# Mutational analysis of a minibinder against GldH

Target, the Bacteroidales gliding motility lipoprotein GldH (possibly a single domain): MPDEGWMENTPISFAPEYGDSTITYDITFSVRHSASYSYGNLNLVLDFIAADGNVDRKNLNFAISDEFGNFKGGGFGDYYQRSQLVVSDVKPDDVSKIVVWPAMTGCKTLTGIHNLGITITPHRK

Starting binder, 87 residues: MSLEEKAEKIYDRMDDFLEENGFELTLDEEDGSMSLSRPPKGDGEDNEIYVKIKYDDDGLTYEVWVDPNHGDVYKAFQEVLLEIEEQ

Structure prediction before any mutation:
Amino acid sequence: MPDEGWMENTPISFAPEYGDSTITYDITFSVRHSASYSYGNLNLVLDFIAADGNVDRKNLNFAISDEFGNFKGGGFGDYYQRSQLVVSDVKPDDVSKIVVWPAMTGCKTLTGIHNLGITITPHRK
Amino acid sequence: MSLEEKAEKIYDRMDDFLEENGFELTLDEEDGSMSLSRPPKGDGEDNEIYVKIKYDDDGLTYEVWVDPNHGDVYKAFQEVLLEIEEQ
């Protein structure tokens, strides 16, 4: 079965769900990749979009393999997972939408990415 | 809104959508969570879409996983979910 991959011009948009709107939240971004992923890292661009339309763009890098070529992520069945806290202590209106693009230079179709993940948790002080 | 109430609203509004699109809704009362997954029982490791809502002492945790090749189905799901929340 051919792996169609993730095309550079096809972003994924997340619409976060929040509970209590009067508190702040932390947002963690995660990736799962197969053993066939061929790069040592993963570069992404994330647009954090506020309810008023303001856009905060961040570049995100995951180290996928160590210096010996071993995957750094913990196993999830046949896949490997990496996670990063990308935004902390934010109100729901400050991040109402998150748009994610692959940003691997010279790569029009990125293969080996199984999932993109967003986790939103209440911020603890 | 309780986890059971949220699950009921999703089921009542989205039942045809979930069935037609191959989603499974699961309540885990011990964990205090609700999850939606496509496929329902893939290989256990191969979720195209997975959404989990969990209530604990600190509030609501929201977790979503999307296969980037199935973004259109996730987008359609989000549009229906927003309609439910507006009611």

In the starting model, binder strand 4 paired with the target strand bearing Leu116, Ile118 and Ile120. Binder helix 2 lay near target Phe14 and Glu17, and the binder loop around Glu45 reached target Tyr79 and His114. All structures and effects on binding were computed, not measured. Each step mutated the incumbent, the best design so far, and was compared with it. Residues below belong to the binder unless assigned to the target.

Step 1. Tyrosine 74 to leucine and leucine 81 to valine, both in helix 2, raised predicted affinity and were retained. Leu74 still packed against target Phe14, while Val81 only grazed target Glu17. Gln78 gained contact with target Phe14 and hydrogen bonds to the backbone on either side of it. Smaller side chains may have let the helix settle closer, although neither mutation was tested alone.

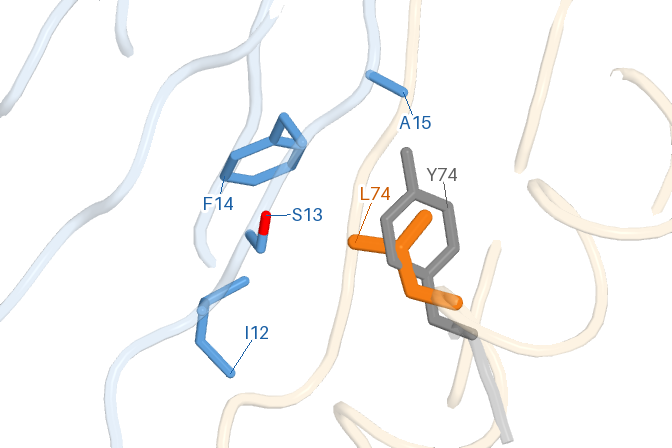
Tyrosine 74 to leucine near target Ile12, Ser13, Phe14 and Ala15, with the old side chain gray, the new one orange and target residues blue, as in all close-ups. Each close-up shows one of several predicted models, with close polar atoms joined by dashes; the description keeps to bonds found in a majority of the models.

Step 2. Glutamate 85 to arginine, in helix 2, was predicted to stabilize the complex and joined the incumbent. A like-charge pairing with target Glu17 became a salt bridge, which probably outweighed the loss of the bridge from Lys6 to the same residue.

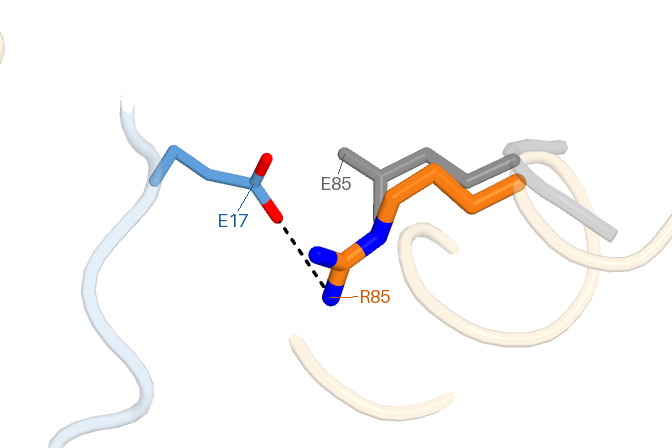
Glutamate 85 to arginine beside target Glu17.

Step 3. Leucine 60 to methionine and tyrosine 62 to glutamine, in strand 4, left predicted affinity essentially unchanged and were not kept. Met60 extended its contacts from target Gly19 to target Glu17 and Tyr18. Gln62 hydrogen-bonded to the target Glu17 backbone but gave up packing against target Pro16 and Ile120, so gains and losses may have cancelled.

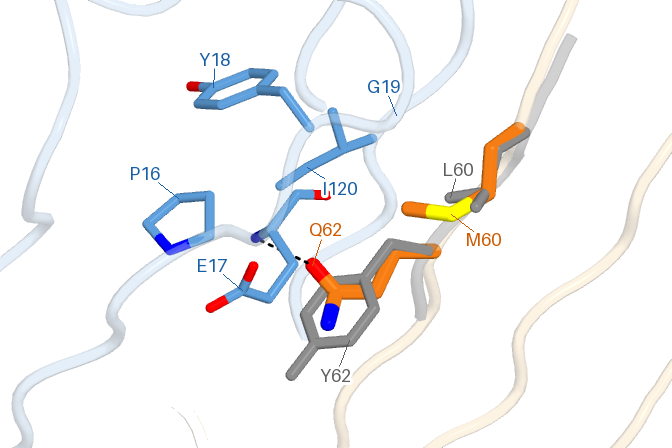
Leucine 60 to methionine and tyrosine 62 to glutamine, with target Pro16 to Gly19 and Ile120.

Step 4. With valine 66 to tyrosine in strand 4 and proline 68 to tyrosine in the following loop, the design scored below the incumbent. Tyr66 added contact with target Ile12, but Tyr68 left the proline's site on target Trp6 and Ile12 for the target's amino terminus. The binder shifted, suggesting that two large rings fitted this patch poorly.

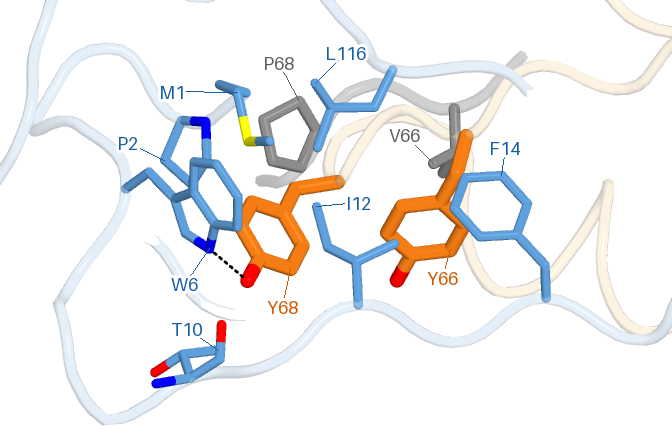
Valine 66 to tyrosine and proline 68 to tyrosine, near target Met1, Pro2, Trp6, Ile12 and Phe14.

Step 5. Aspartate 67 to leucine, in the same loop, was computed to be unfavorable. The aspartate had only brushed target His114 and Asn115. Leucine packed against the histidine, but Pro68 lost target Ile12, possibly because the loop was displaced.

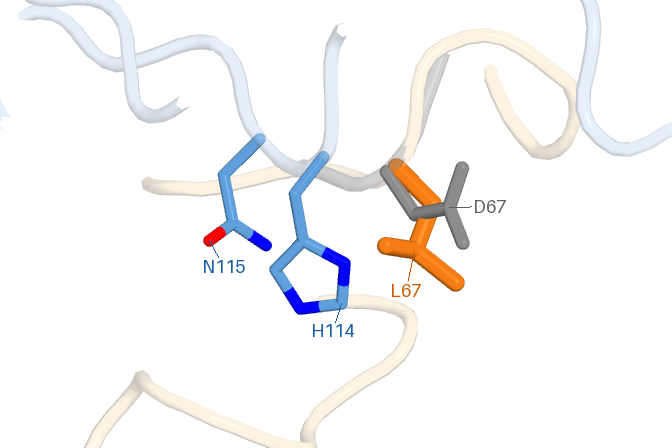
Aspartate 67 to leucine beside target His114 and Asn115.

Step 6. After aspartate 58 to arginine, in the loop before strand 4, and glutamate 63 to asparagine, within that strand, predicted affinity fell. A salt bridge to target Arg124 gave way to two neighboring positive charges, a plausible cause. Position 63 remained in marginal contact with target Ile118 and Thr119.

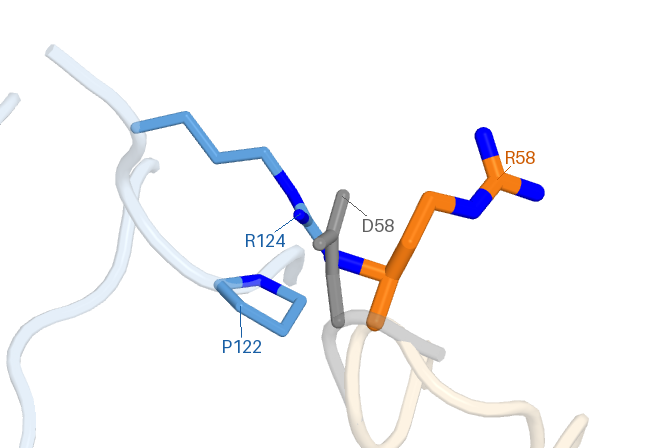
Aspartate 58 to arginine near target Pro122 and Arg124.

Step 7. Aspartate 46 to tyrosine, in a loop, and valine 66 to threonine scored level with the incumbent and were set aside. Tyr46 packed against target Tyr79 and His114 and bonded to the target Asp78 backbone, while Gly44 and Glu45 lost contacts. Threonine, shaped much like valine, preserved both the packing on target Phe14 and the strand pairing.

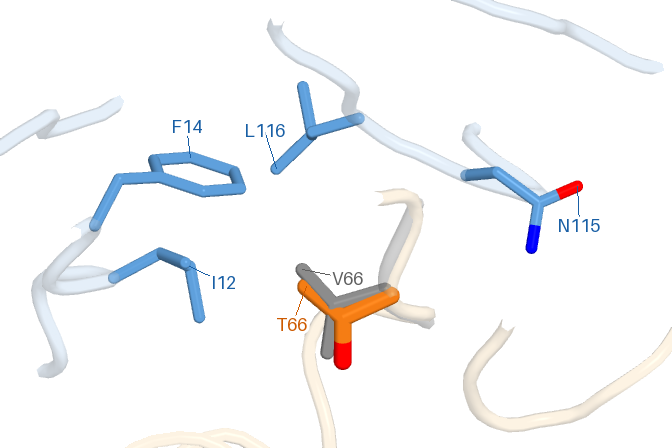
Valine 66 to threonine among target Ile12, Phe14, Asn115 and Leu116.

Step 8. Glutamate 45 to leucine, tyrosine 62 to isoleucine and valine 80 to alanine together raised predicted affinity, giving a new incumbent. Leu45 removed a negative charge near target Asp78, packed against target Arg32 and Phe76, and added a backbone hydrogen bond to target Asn115. Ile62 maintained strand pairing with less packing, and Ala80 in helix 2 made no lasting contact. Relief of repulsion was a plausible contributor, but the three effects were not separated.

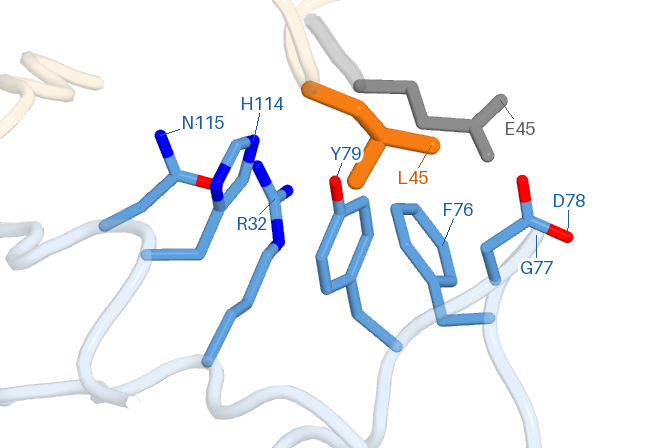
Glutamate 45 to leucine, with target Arg32, Phe76, Asp78, His114 and Asn115.

Step 9. Valine 64 to phenylalanine, histidine 70 to methionine and arginine 85 to lysine were jointly predicted to destabilize the complex. Phe64, in strand 4, kept target Phe14 but no longer packed against target Ile118, suggesting a ring was too large there. Lys85 preserved the salt bridge, and position 70 lost only a glancing contact with target Met1.

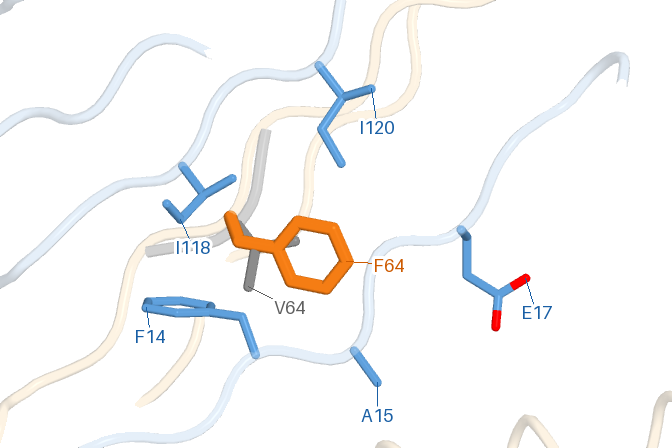
Valine 64 to phenylalanine near target Phe14, Ile118 and Ile120.

Step 10. Leucine 45 to tyrosine, valine 73 to leucine and leucine 82 to alanine were computed to be neutral, and the incumbent stood. Tyr45 kept the leucine's contacts and added target Tyr79, so this site appeared to have room for a ring. Neither of the other positions, both in helix 2, engaged the target.

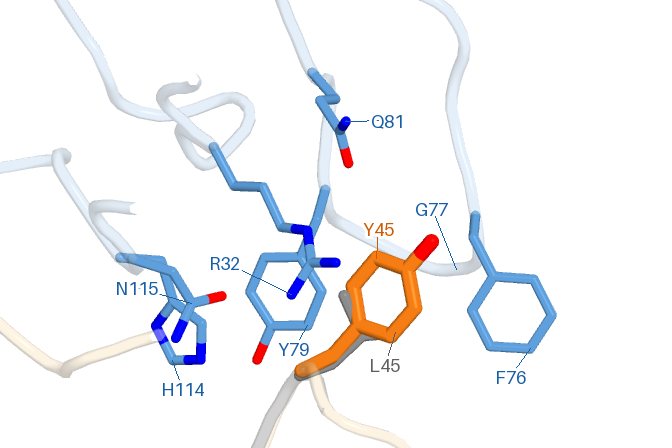
Leucine 45 to tyrosine, with target Arg32, Phe76 and Tyr79.

Step 11. Lysine 6 to isoleucine in helix 1 and phenylalanine 77 to tyrosine in helix 2 lowered predicted affinity. Position 6 made no steady contact before or after. Tyr77 formed a new hydrogen bond to target Glu17, while Arg85 lost its bridge to that residue and Val64 lost its packing on target Ile118. The hydroxyl may have competed with a more useful partner.

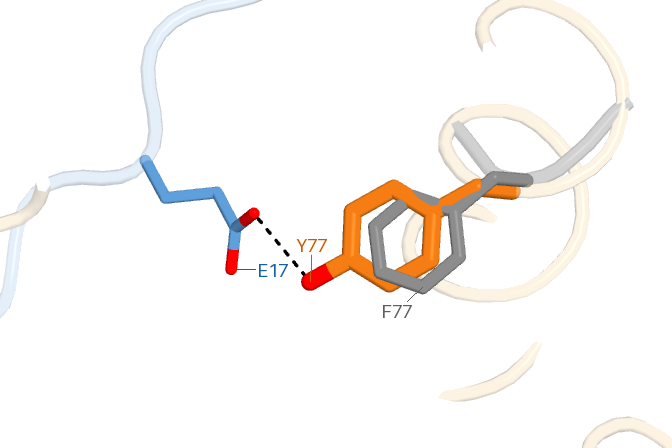
Phenylalanine 77 to tyrosine beside target Glu17.

Step 12. The design carrying isoleucine 62 to valine and leucine 74 to lysine scored far below the incumbent. Val62 retained strand pairing but no longer packed against target Glu17. Lys74 left target Phe14 for target Pro11, Ile12 and Ser13, and Gln78 lost that ring as well. A charged side chain probably covered the aromatic surface poorly.

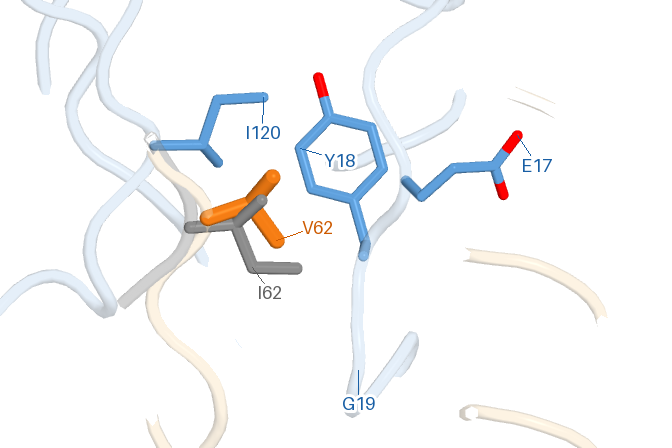
Isoleucine 62 to valine near target Glu17 and Ile120.

Step 13. Leucine 45 to threonine, histidine 70 to methionine and leucine 74 to asparagine were computed to be strongly unfavorable. Thr45 exchanged packing on target Arg32 for target Tyr79, and Met70 made no steady contact. Asn74 bonded to the target Ser13 backbone, but both it and Gln78 lost target Phe14, again suggesting that polar bonds could not replace this packing.

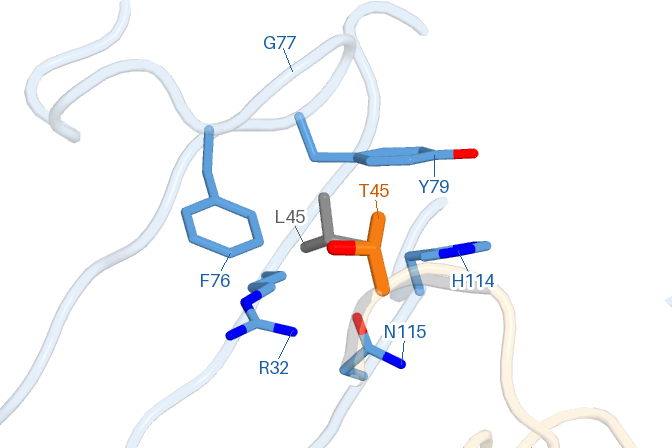
Leucine 45 to threonine, with target Arg32, Phe76 and Tyr79.

Step 14. Glycine 59 to leucine, just before strand 4, did not appreciably change predicted affinity and was dropped. Leucine turned a slight contact with target Pro122 into packing, perhaps offsetting the accompanying loss of the bridge between Asp58 and target Arg124.

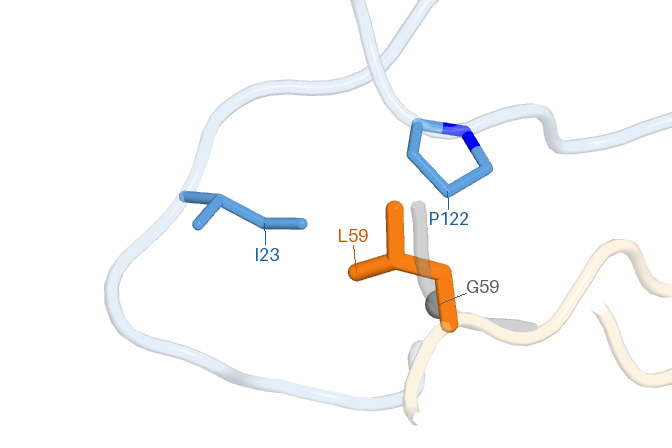
Glycine 59 to leucine near target Ile23 and Pro122.

Step 15. With glutamate 48 to tyrosine in strand 3 and aspartate 58 to glutamate, predicted affinity fell. Position 48 stayed clear of the target, and Glu58 kept the bridge to target Arg124 while adding packing. The contacts did not explain the decline.

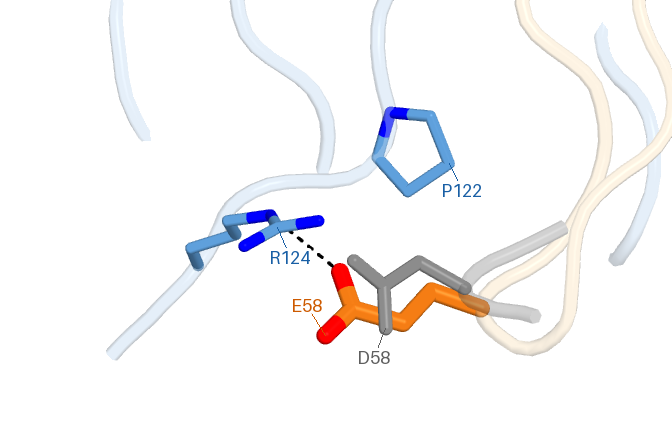
Aspartate 58 to glutamate near target Pro122 and Arg124.

Step 16. Lysine 6 to valine, glycine 44 to proline and aspartate 58 to glycine scored below the incumbent. Val6 made no contact, and Gly58 could not bridge to target Arg124. Pro44 lost the backbone hydrogen bond to target Arg32, and Leu45 came away from target Arg32, Phe76 and His114. The loop may have needed a conformation accessible to glycine.

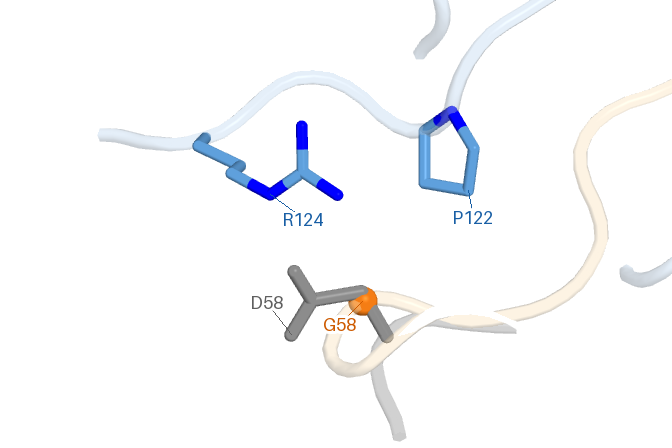
Aspartate 58 to glycine near target Pro122 and Arg124.

Step 17. Glycine 44 to alanine and aspartate 67 to leucine were predicted to destabilize the complex greatly. Leu67 again packed against target His114 as Pro68 lost target Ile12. Ala44, like proline, lost the bond to target Arg32, and Val64 lost its packing on target Ile118. The drop exceeded that for Leu67 alone on an earlier incumbent, hinting that even a methyl group at position 44 was costly.

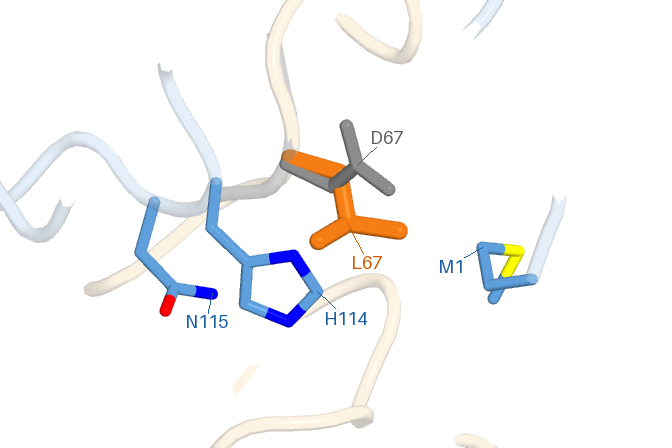
Aspartate 67 to leucine, with target Met1, His114 and Asn115.

Step 18. Isoleucine 10 to histidine, in helix 1, was computed to be neutral and was not adopted. It created a hydrogen bond to target Glu17 where there had been no steady contact, perhaps adding little because Arg85 already engaged that carboxylate.

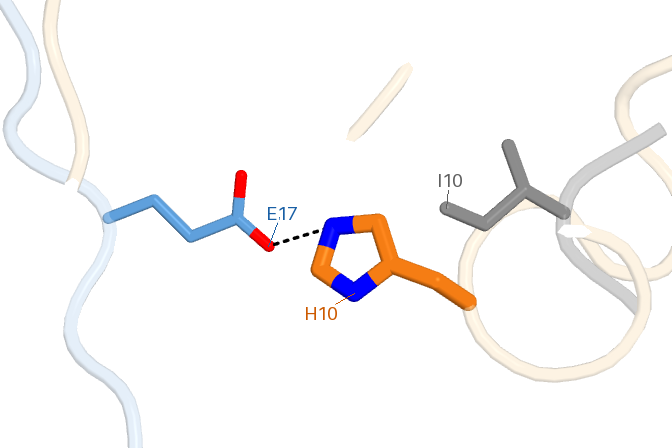
Isoleucine 10 to histidine beside target Glu17.

Step 19. Following leucine 45 to glutamine, leucine 60 to methionine and leucine 74 to tyrosine, predicted affinity fell sharply. Gln45 lost packing on target Arg32 and the bond to target Asn115, while Met60 packed against target Gly19. Tyr74 still met target Phe14, but Glu63, Val64 and Pro68 each lost a contact. The result was consistent with reversing gains from steps 1 and 8, without identifying the costliest mutation.

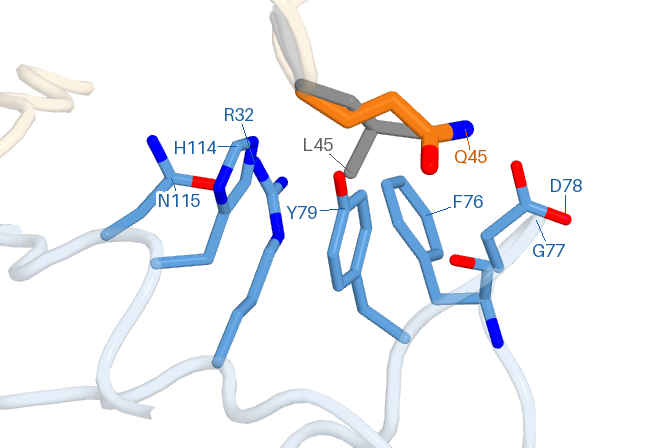
Leucine 45 to glutamine, with target Arg32, Phe76, Tyr79 and Asn115.

The best design was the incumbent from step 8, combining Leu45, Ile62, Leu74, Ala80, Val81 and Arg85. It scored far above the start, with a confidently predicted interface.

Final binder: MSLEEKAEKIYDRMDDFLEENGFELTLDEEDGSMSLSRPPKGDGLDNEIYVKIKYDDDGLTIEVWVDPNHGDVLKAFQEAVLEIREQ

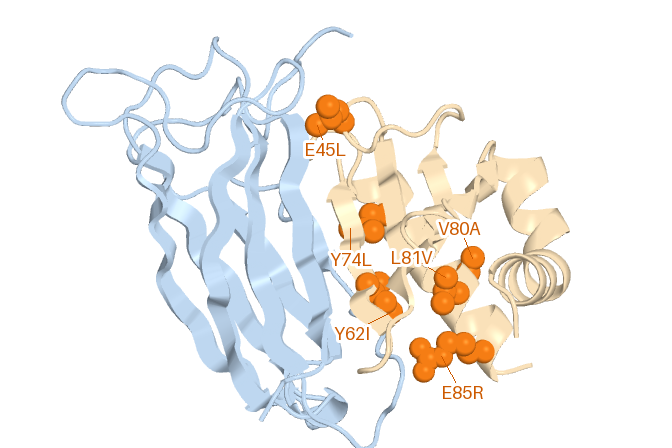
The final complex, with the target pale blue, the binder pale orange and side chains differing from the start as orange spheres.

The predictions favored a binder strand whose positions 62, 64 and 66 paired with target Ile120, Ile118 and Leu116. Compact, branched side chains suited 64 and 66, beside target Phe14. Trp65, never varied, covered target Ser30, Arg32 and Gln81, and Pro68 rested on target Trp6 and Ile12. Leucine at 74, supported by Gln78, was preferred over the target Phe14 ring. Every design that replaced it scored far lower, although each carried other mutations.

On the flanks, the models favored a positive charge at 85 facing target Glu17, glycine at 44, and leucine or tyrosine at 45 against target Arg32 and Phe76. Aspartate at 58, facing target Arg124, was never bettered. They argued against like charges across the interface, polar residues at 74, leucine at 67 and, less conclusively, aromatic rings at 64, 66 and 68. Extra hydrogen bonds to target Glu17 brought no predicted gain.